Student: The target is a VPA1267 family protein from Gammaproteobacteria: MANGQQRAQQNLEAFEVWQATQTDDDFKQIAFKGKLNRIEVAKGVGCGKSALNQNPTLRKALKALEDKLRDKGILPPLTESARNNTEPPRVSWRVFYL

The starting nanobody, numbered sequentially, is: EVQLVESGGGLVQAGGSLRLSCAASGSISGVKKAGWYRQAPGKQRVVVASISSDGSTDYSNSVKGRFTISRDNAKNTVYLQMNSLKPEDTAVYYCWLKFPGSPPYWGQGTQVTVSS

Predicted starting complex, target first:
Amino acid sequence: MANGQQRAQQNLEAFEVWQATQTDDDFKQIAFKGKLNRIEVAKGVGCGKSALNQNPTLRKALKALEDKLRDKGILPPLTESARNNTEPPRVSWRVFYL
Amino acid sequence: EVQLVESGGGLVQAGGSLRLSCAASGSISGVKKAGWYRQAPGKQRVVVASISSDGSTDYSNSVKGRFTISRDNAKNTVYLQMNSLKPEDTAVYYCWLKFPGSPPYWGQGTQVTVSS
């Protein structure tokens, strides 16, 4: 039986293995509003969706992954509207004029 | 369904070399990414190396310059050439293959033991 710290470390390990086994196209397929869909990430990692937000180390790792994917052009850049969570997504890919 | 068979593990002295093979039961021409991870006794799984369909490779810092991943589509095999082996490389090594739109296929693992 793992305690909370052991469980958090196991989830981080699972995240890193999951991340390494994803292709760029896999990440594109689960993109949503400039981020990775948290339901799909949790499913792939095998953790609860809440763990992605509540585990500080896992939250940082996921943010770092998303930033790396944006730098590589795999995720689109965040817009002001997407960061404020006010703009509905309409297409599978789009060009944002800034 | 694809089955993976690892081979090439064993006991080797520090400074030595091993070549791991991961033979697939079917064609790997559709594989988008392949790689290796390892797990030492009592330790967490650690990603070692990966190779993408465009030929690009990625290595953990602990193995850069010593390990080389490659694939041979004609033989349906992924390789890990391990040079300048150190005792800290001792682990079970697992290969994996990633097809589009599916979870990875995982091997059963091959033991590598590096004695000092």

Tutor: All structures and binding outcomes here are computer predictions, not measurements.

Student: Does K98S leave the target bound more firmly than the starting design does?

Tutor: No, far less firmly, by prediction. Lys98, in the binder's CDR3 loop, forms a salt bridge with target Asp26. Serine is short and uncharged, so that pairing probably goes, and no reliable complex emerges.

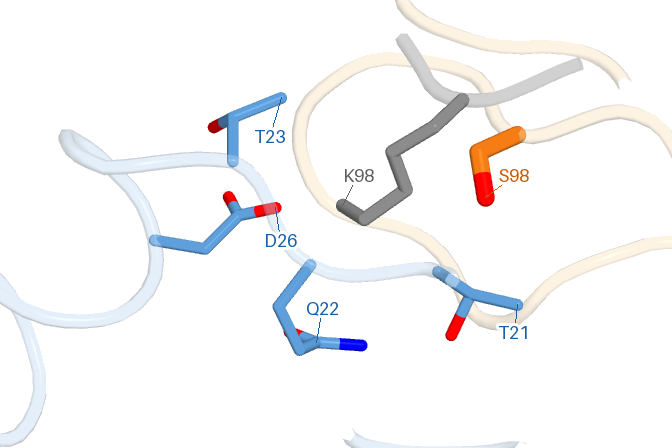
K98S near target Thr21 and Asp26, with the old side chain gray, the new one orange and target residues blue. Throughout, dashed lines are the polar contacts of just the one model drawn; only those that persist from model to model count as bonds in the text.

Student: Which way does affinity move with W96L+G101Q?

Tutor: Sharply downward, in the prediction. In CDR3, Trp96 lies against target Ala20 and Thr21, while Gly101 makes no lasting contact. Leucine may fill the tryptophan's space poorly, but with no dependable pose I can't separate the mutations.

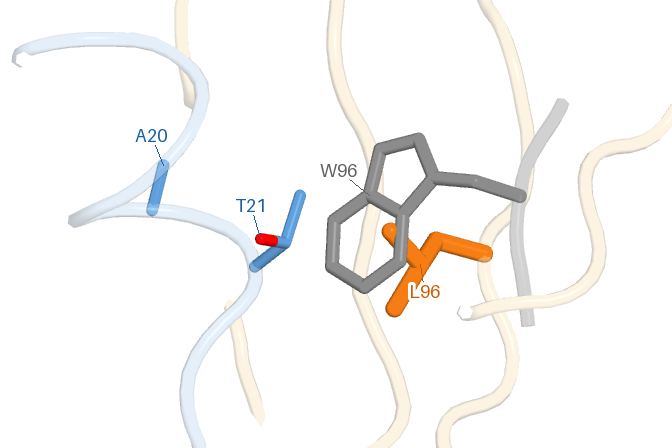
W96L beside target Ala20 and Thr21.

Student: Is complex formation favored by K33L+G101E?

Tutor: It is predicted to be strongly disfavored, with no convincing arrangement. Lys33 in CDR1 hydrogen-bonds to the backbone of target Ala20 and Gln22, which leucine's side chain cannot do. Glu101 might also be repelled by target Asp25 and Asp26.

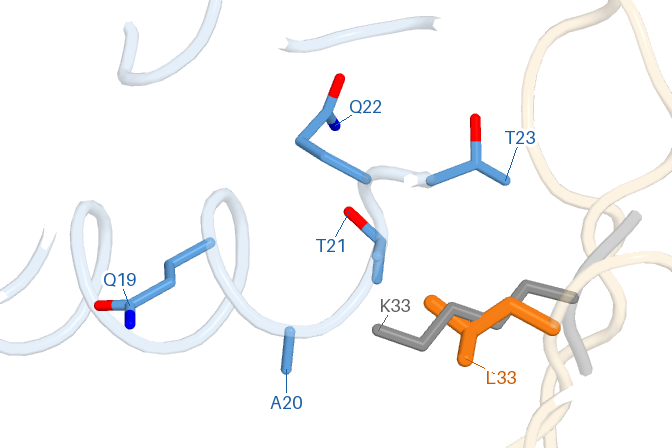
K33L near target Ala20 and Gln22.

Student: Does G101Y+S102V make the nanobody bind better?

Tutor: Yes, predicted binding goes up. Neither original residue holds the target steadily. Now Tyr101 rests against target Asp25 and Gln29, its backbone hydrogen-bonding to Asp26, which Val102 only grazes. That new surface probably outweighs losing the contacts of binder Trp96 with target Ala20 and binder Pro104 with target Thr21. This becomes the baseline.

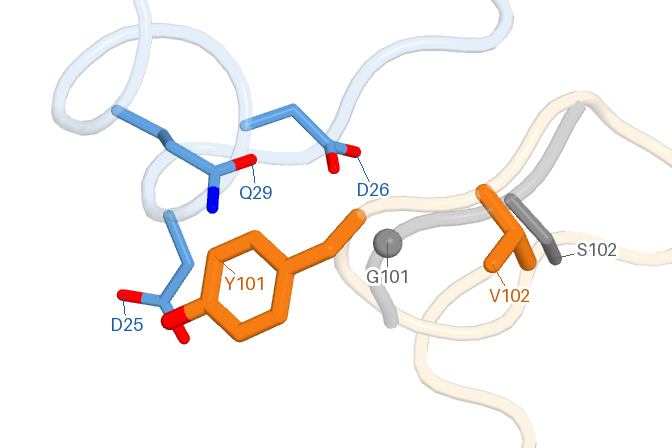
G101Y+S102V beside target Asp25, Asp26 and Gln29.

Student: I'm curious whether P100M+Y101M grips the target more firmly than the baseline.

Tutor: No, the predicted grip is weaker. Met100, like the proline, only skims the target. Met101 keeps the backbone bond to target Asp26 and lies against Asp26 and Gln29, but gives up Asp25. A flexible chain may cover this patch less well than a flat ring.

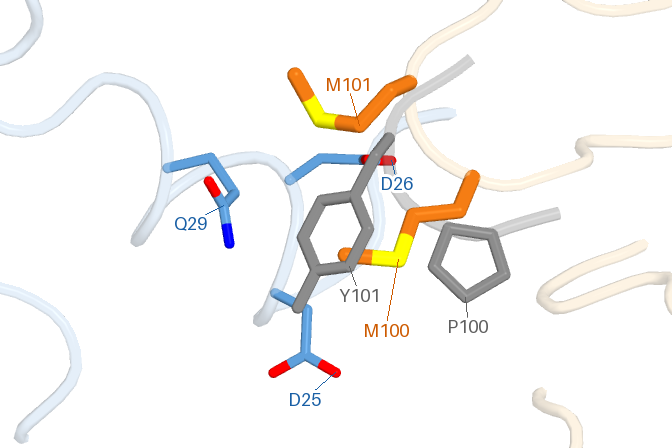
P100M+Y101M near target Asp25, Asp26 and Gln29.

Student: Where does V31A+Y101G take the affinity?

Tutor: Downward, as modelled. Position 31 in CDR1 has no stable target contact either way, while Gly101 loses everything the tyrosine touched. Binder Trp96 and Pro104 regain their earlier contacts, apparently without making up for the ring.

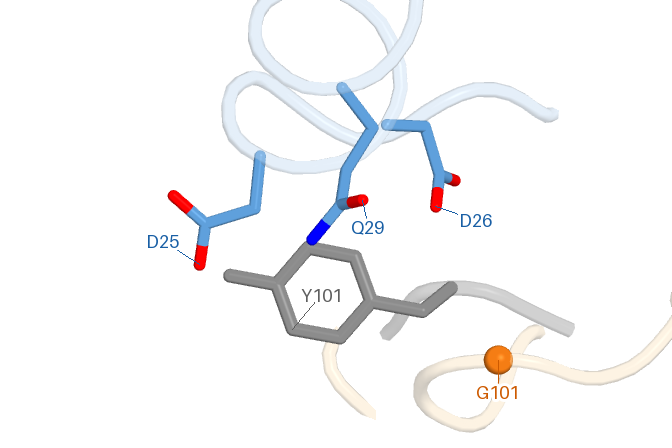
Y101G near target Asp25, Asp26 and Gln29.

Student: Does P100S favor or disfavor the complex?

Tutor: It favors it, by prediction. Pro100 only brushes target Asp26, whereas Ser100 hydrogen-bonds to target Thr23 and Asp25 and nestles against Asp25. Serine offers a hydroxyl and a backbone NH that proline lacks, which likely suits this polar spot. Binder Lys98 and Pro104 also settle against target Thr21. This is the new baseline.

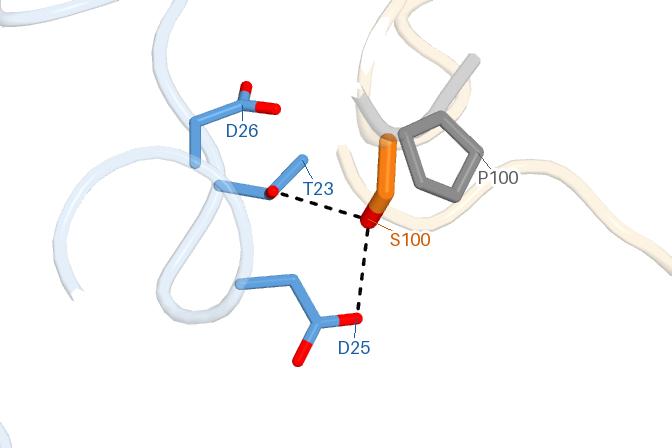
P100S beside target Thr23, Asp25 and Asp26.

Student: Is binding any better with K33R+P104A?

Tutor: No, it is predicted to be much worse. Arg33 keeps the bonds to the backbone of target Ala20 and Gln22 and adds contact with Thr23, while Ala104 in CDR3 loses target Thr21. Removing proline may loosen the loop, but the contacts alone don't explain so large a drop.

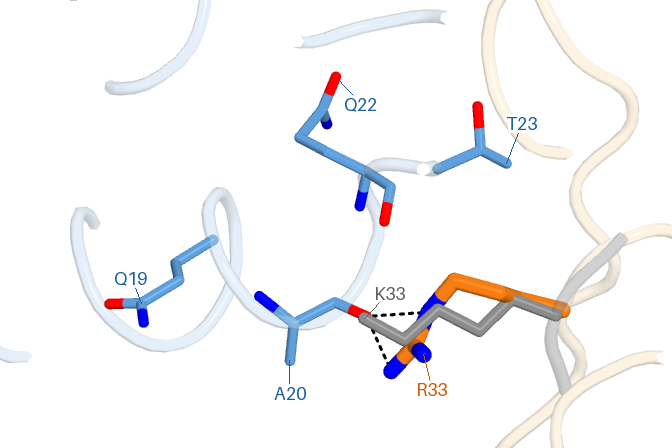
K33R near target Ala20, Gln22 and Thr23.

Student: Would D58N+Y101W hold the target more firmly?

Tutor: No, less firmly, in the model. Asp58 in CDR2 forms a salt bridge with target Lys68, which neutral asparagine hardly reaches. Trp101 reproduces the tyrosine's contacts, so the lost charge pair is a plausible cause, though the bigger ring may contribute.

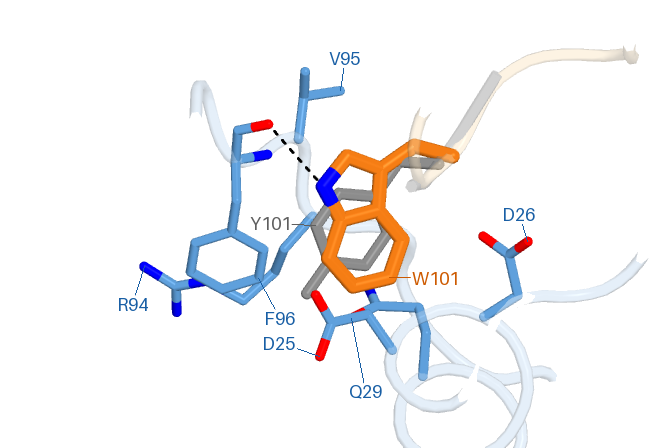
Y101W beside target Asp25, Asp26 and Gln29.

Student: Which direction does affinity go with F99V+Y101V?

Tutor: Steeply down, by prediction, and the pose becomes uncertain. Phe99 has only a glancing contact with target Thr23, but may support CDR3's shape. Val101 is probably too short to span target Asp25 and Gln29 as tyrosine does. Either could be responsible.

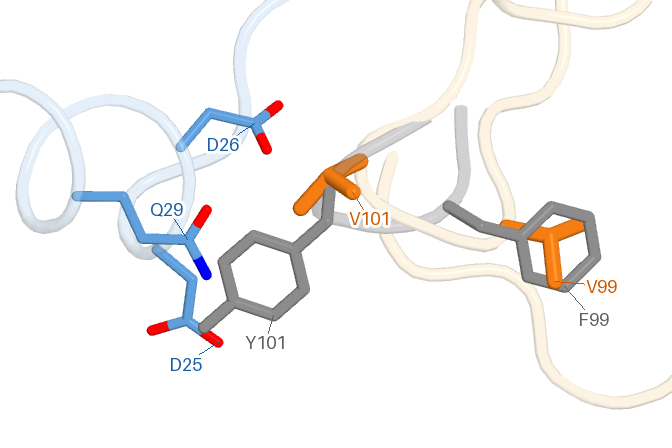
F99V+Y101V near target Asp25, Asp26 and Gln29.

Student: Is the complex favored by Y101K?

Tutor: It is disfavored in the prediction. Despite the acidic neighborhood, Lys101 makes only faint contact with target Asp26 and Gln29, and binder Ser100 loses its hold on target Thr23 and Asp25. This single mutation suggests that the ring also steadies its neighbor, and that opposite charge is no substitute.

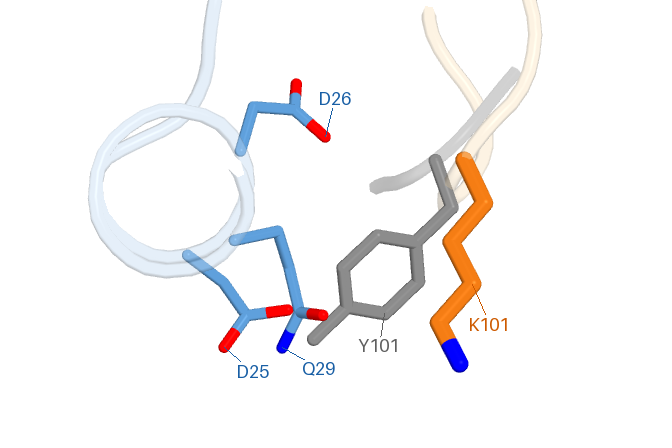
Y101K near target Asp25, Asp26 and Gln29.

Student: Does S100Q improve binding?

Tutor: No, predicted binding falls. Gln100 still bonds to and lies against target Asp25, but misses Thr23, and Lys32 in the binder's CDR1 loses its own contact with Thr23. Glutamine seems too long to bridge the residues that serine does.

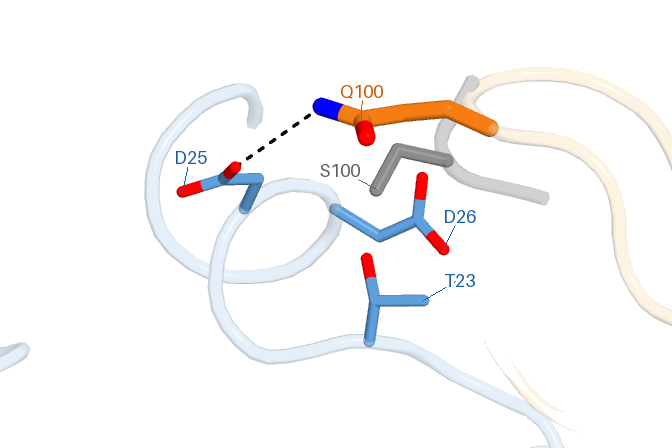
S100Q beside target Thr23 and Asp25.

Student: What about W96S+K98S: is the target bound more firmly?

Tutor: Yes, more firmly, the model predicts. Ser96 gives up most of the tryptophan's contact with target Ala20 and Thr21, and Ser98 trades the Asp26 salt bridge for a hydrogen bond to the backbone of target Thr21. Framework Tyr37 now meets target Val17 and Ala20, and binder Lys33 gains a bond to the backbone of target Gln19.

Shrinking both side chains may let the target helix sit closer. K98S alone was very damaging in the starting design, so its effect seems to depend on its surroundings. This becomes the baseline.

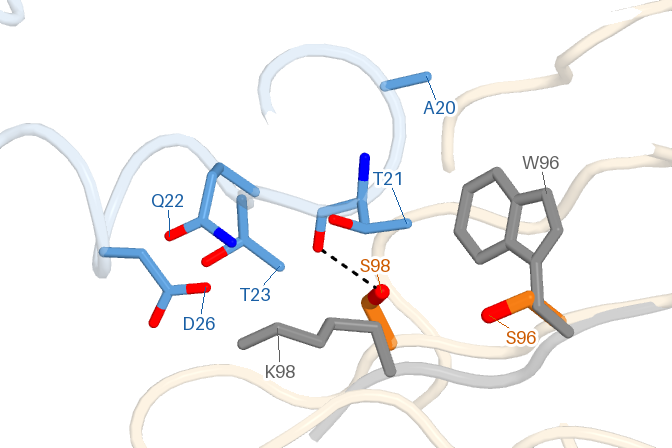
W96S+K98S near target Ala20, Thr21 and Asp26.

Student: How does affinity shift with S100R?

Tutor: Predicted affinity drops steeply, leaving no trustworthy pose. Arginine might seem a match for the target's aspartates, but it is probably too bulky where serine bonds to target Thr23 and Asp25.

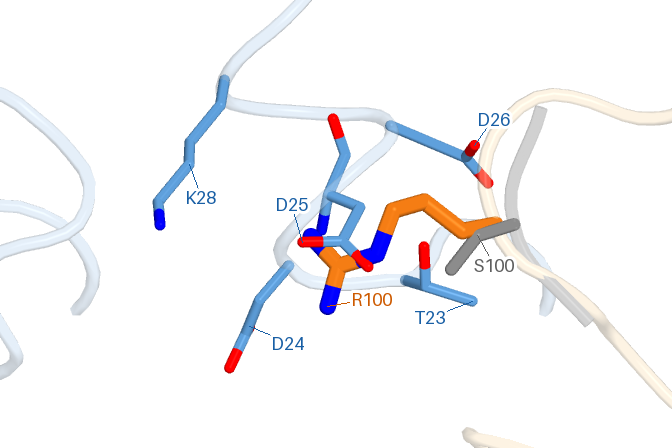
S100R laid onto the earlier design's pose, near target Thr23, Asp25 and Asp26.

Student: Is complex formation helped or hindered by S100P?

Tutor: Greatly hindered, by prediction, with no settled binding mode. Proline cannot donate hydrogen bonds to target Thr23 or Asp25. Earlier designs tolerated it, so the interface may lean more on Ser100 now that Trp96 and Lys98 are gone.

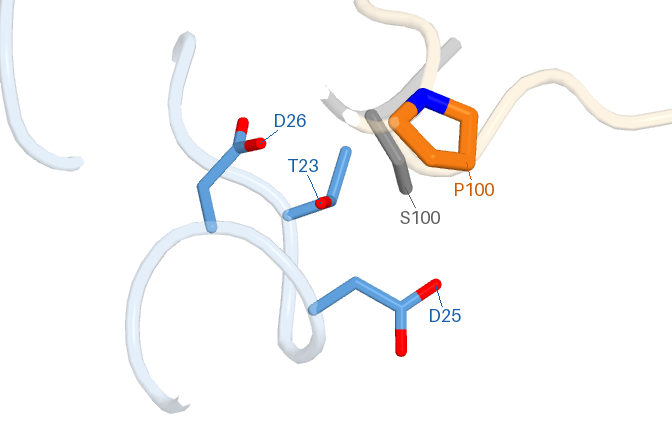
S100P laid onto the earlier design's pose, near target Thr23, Asp25 and Asp26.

Student: Does S52T make it bind better?

Tutor: No, predicted binding stays about the same. Neither serine nor threonine at this CDR2 position keeps in touch with the target, so the extra methyl probably has little to act on. The baseline keeps Ser52.

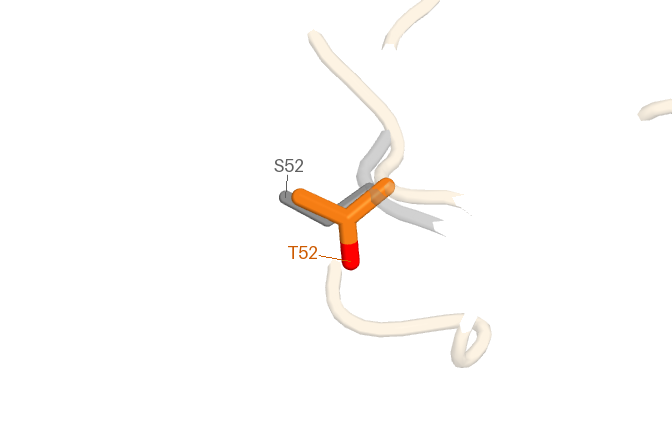
S52T, with no target residue close enough to be drawn.

Student: And does S98L+S100P give a firmer hold than the baseline?

Tutor: No, a far weaker one is predicted, with no credible complex. The mutations remove the hydroxyls of serines that bond to target Thr21, Thr23 and Asp25. S100P alone is already very damaging, so this says little about leucine.

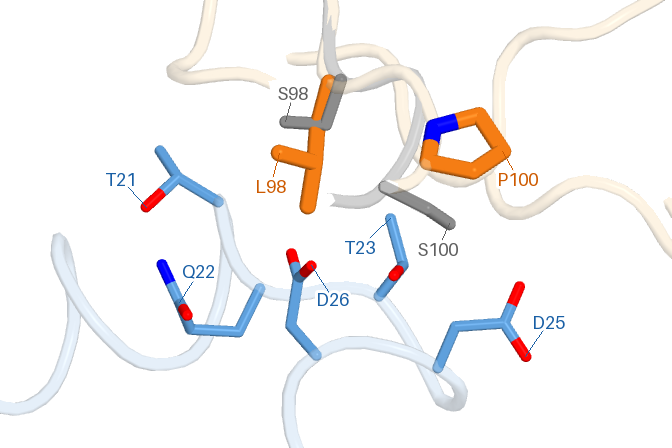
S98L+S100P laid onto the earlier design's pose, near target Thr21, Thr23 and Asp25.

Student: Which design is best overall?

Tutor: The one carrying W96S+K98S+P100S+G101Y+S102V, which has a confidently modelled interface and is predicted to bind far better than the start: EVQLVESGGGLVQAGGSLRLSCAASGSISGVKKAGWYRQAPGKQRVVVASISSDGSTDYSNSVKGRFTISRDNAKNTVYLQMNSLKPEDTAVYYCSLSFSYVPPYWGQGTQVTVSS

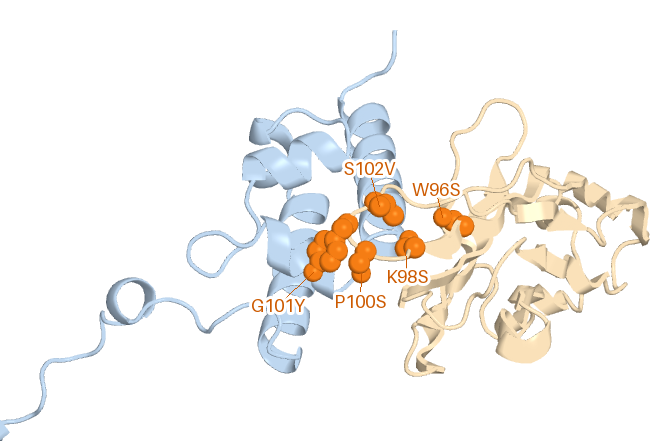
The whole final complex, with the target pale blue, the binder pale orange and side chains that differ from the start as orange spheres.

Student: So what does this target want from a binder?

Tutor: The predictions favor a largely nonpolar face against the target helix bearing Val17, Ala20 and Thr21, supplied by binder Tyr37, Val47, Pro104 and Trp106. Binder Gln44 adds hydrogen bonds to target Gln10 and Glu13, and Lys33 bonds to the backbone at the helix's end. Those residues are retained throughout, and none is mutated on its own.

In CDR3, the predictions favor serines at 96 and 98 taken together, a small hydrogen-bonding residue at 100 for target Thr23 and Asp25, and tyrosine at 101 lying across target Asp25 and Gln29. They argue against long side chains or proline at 100, losing the ring at 101, and adding positive charge at either position just because the target is acidic there.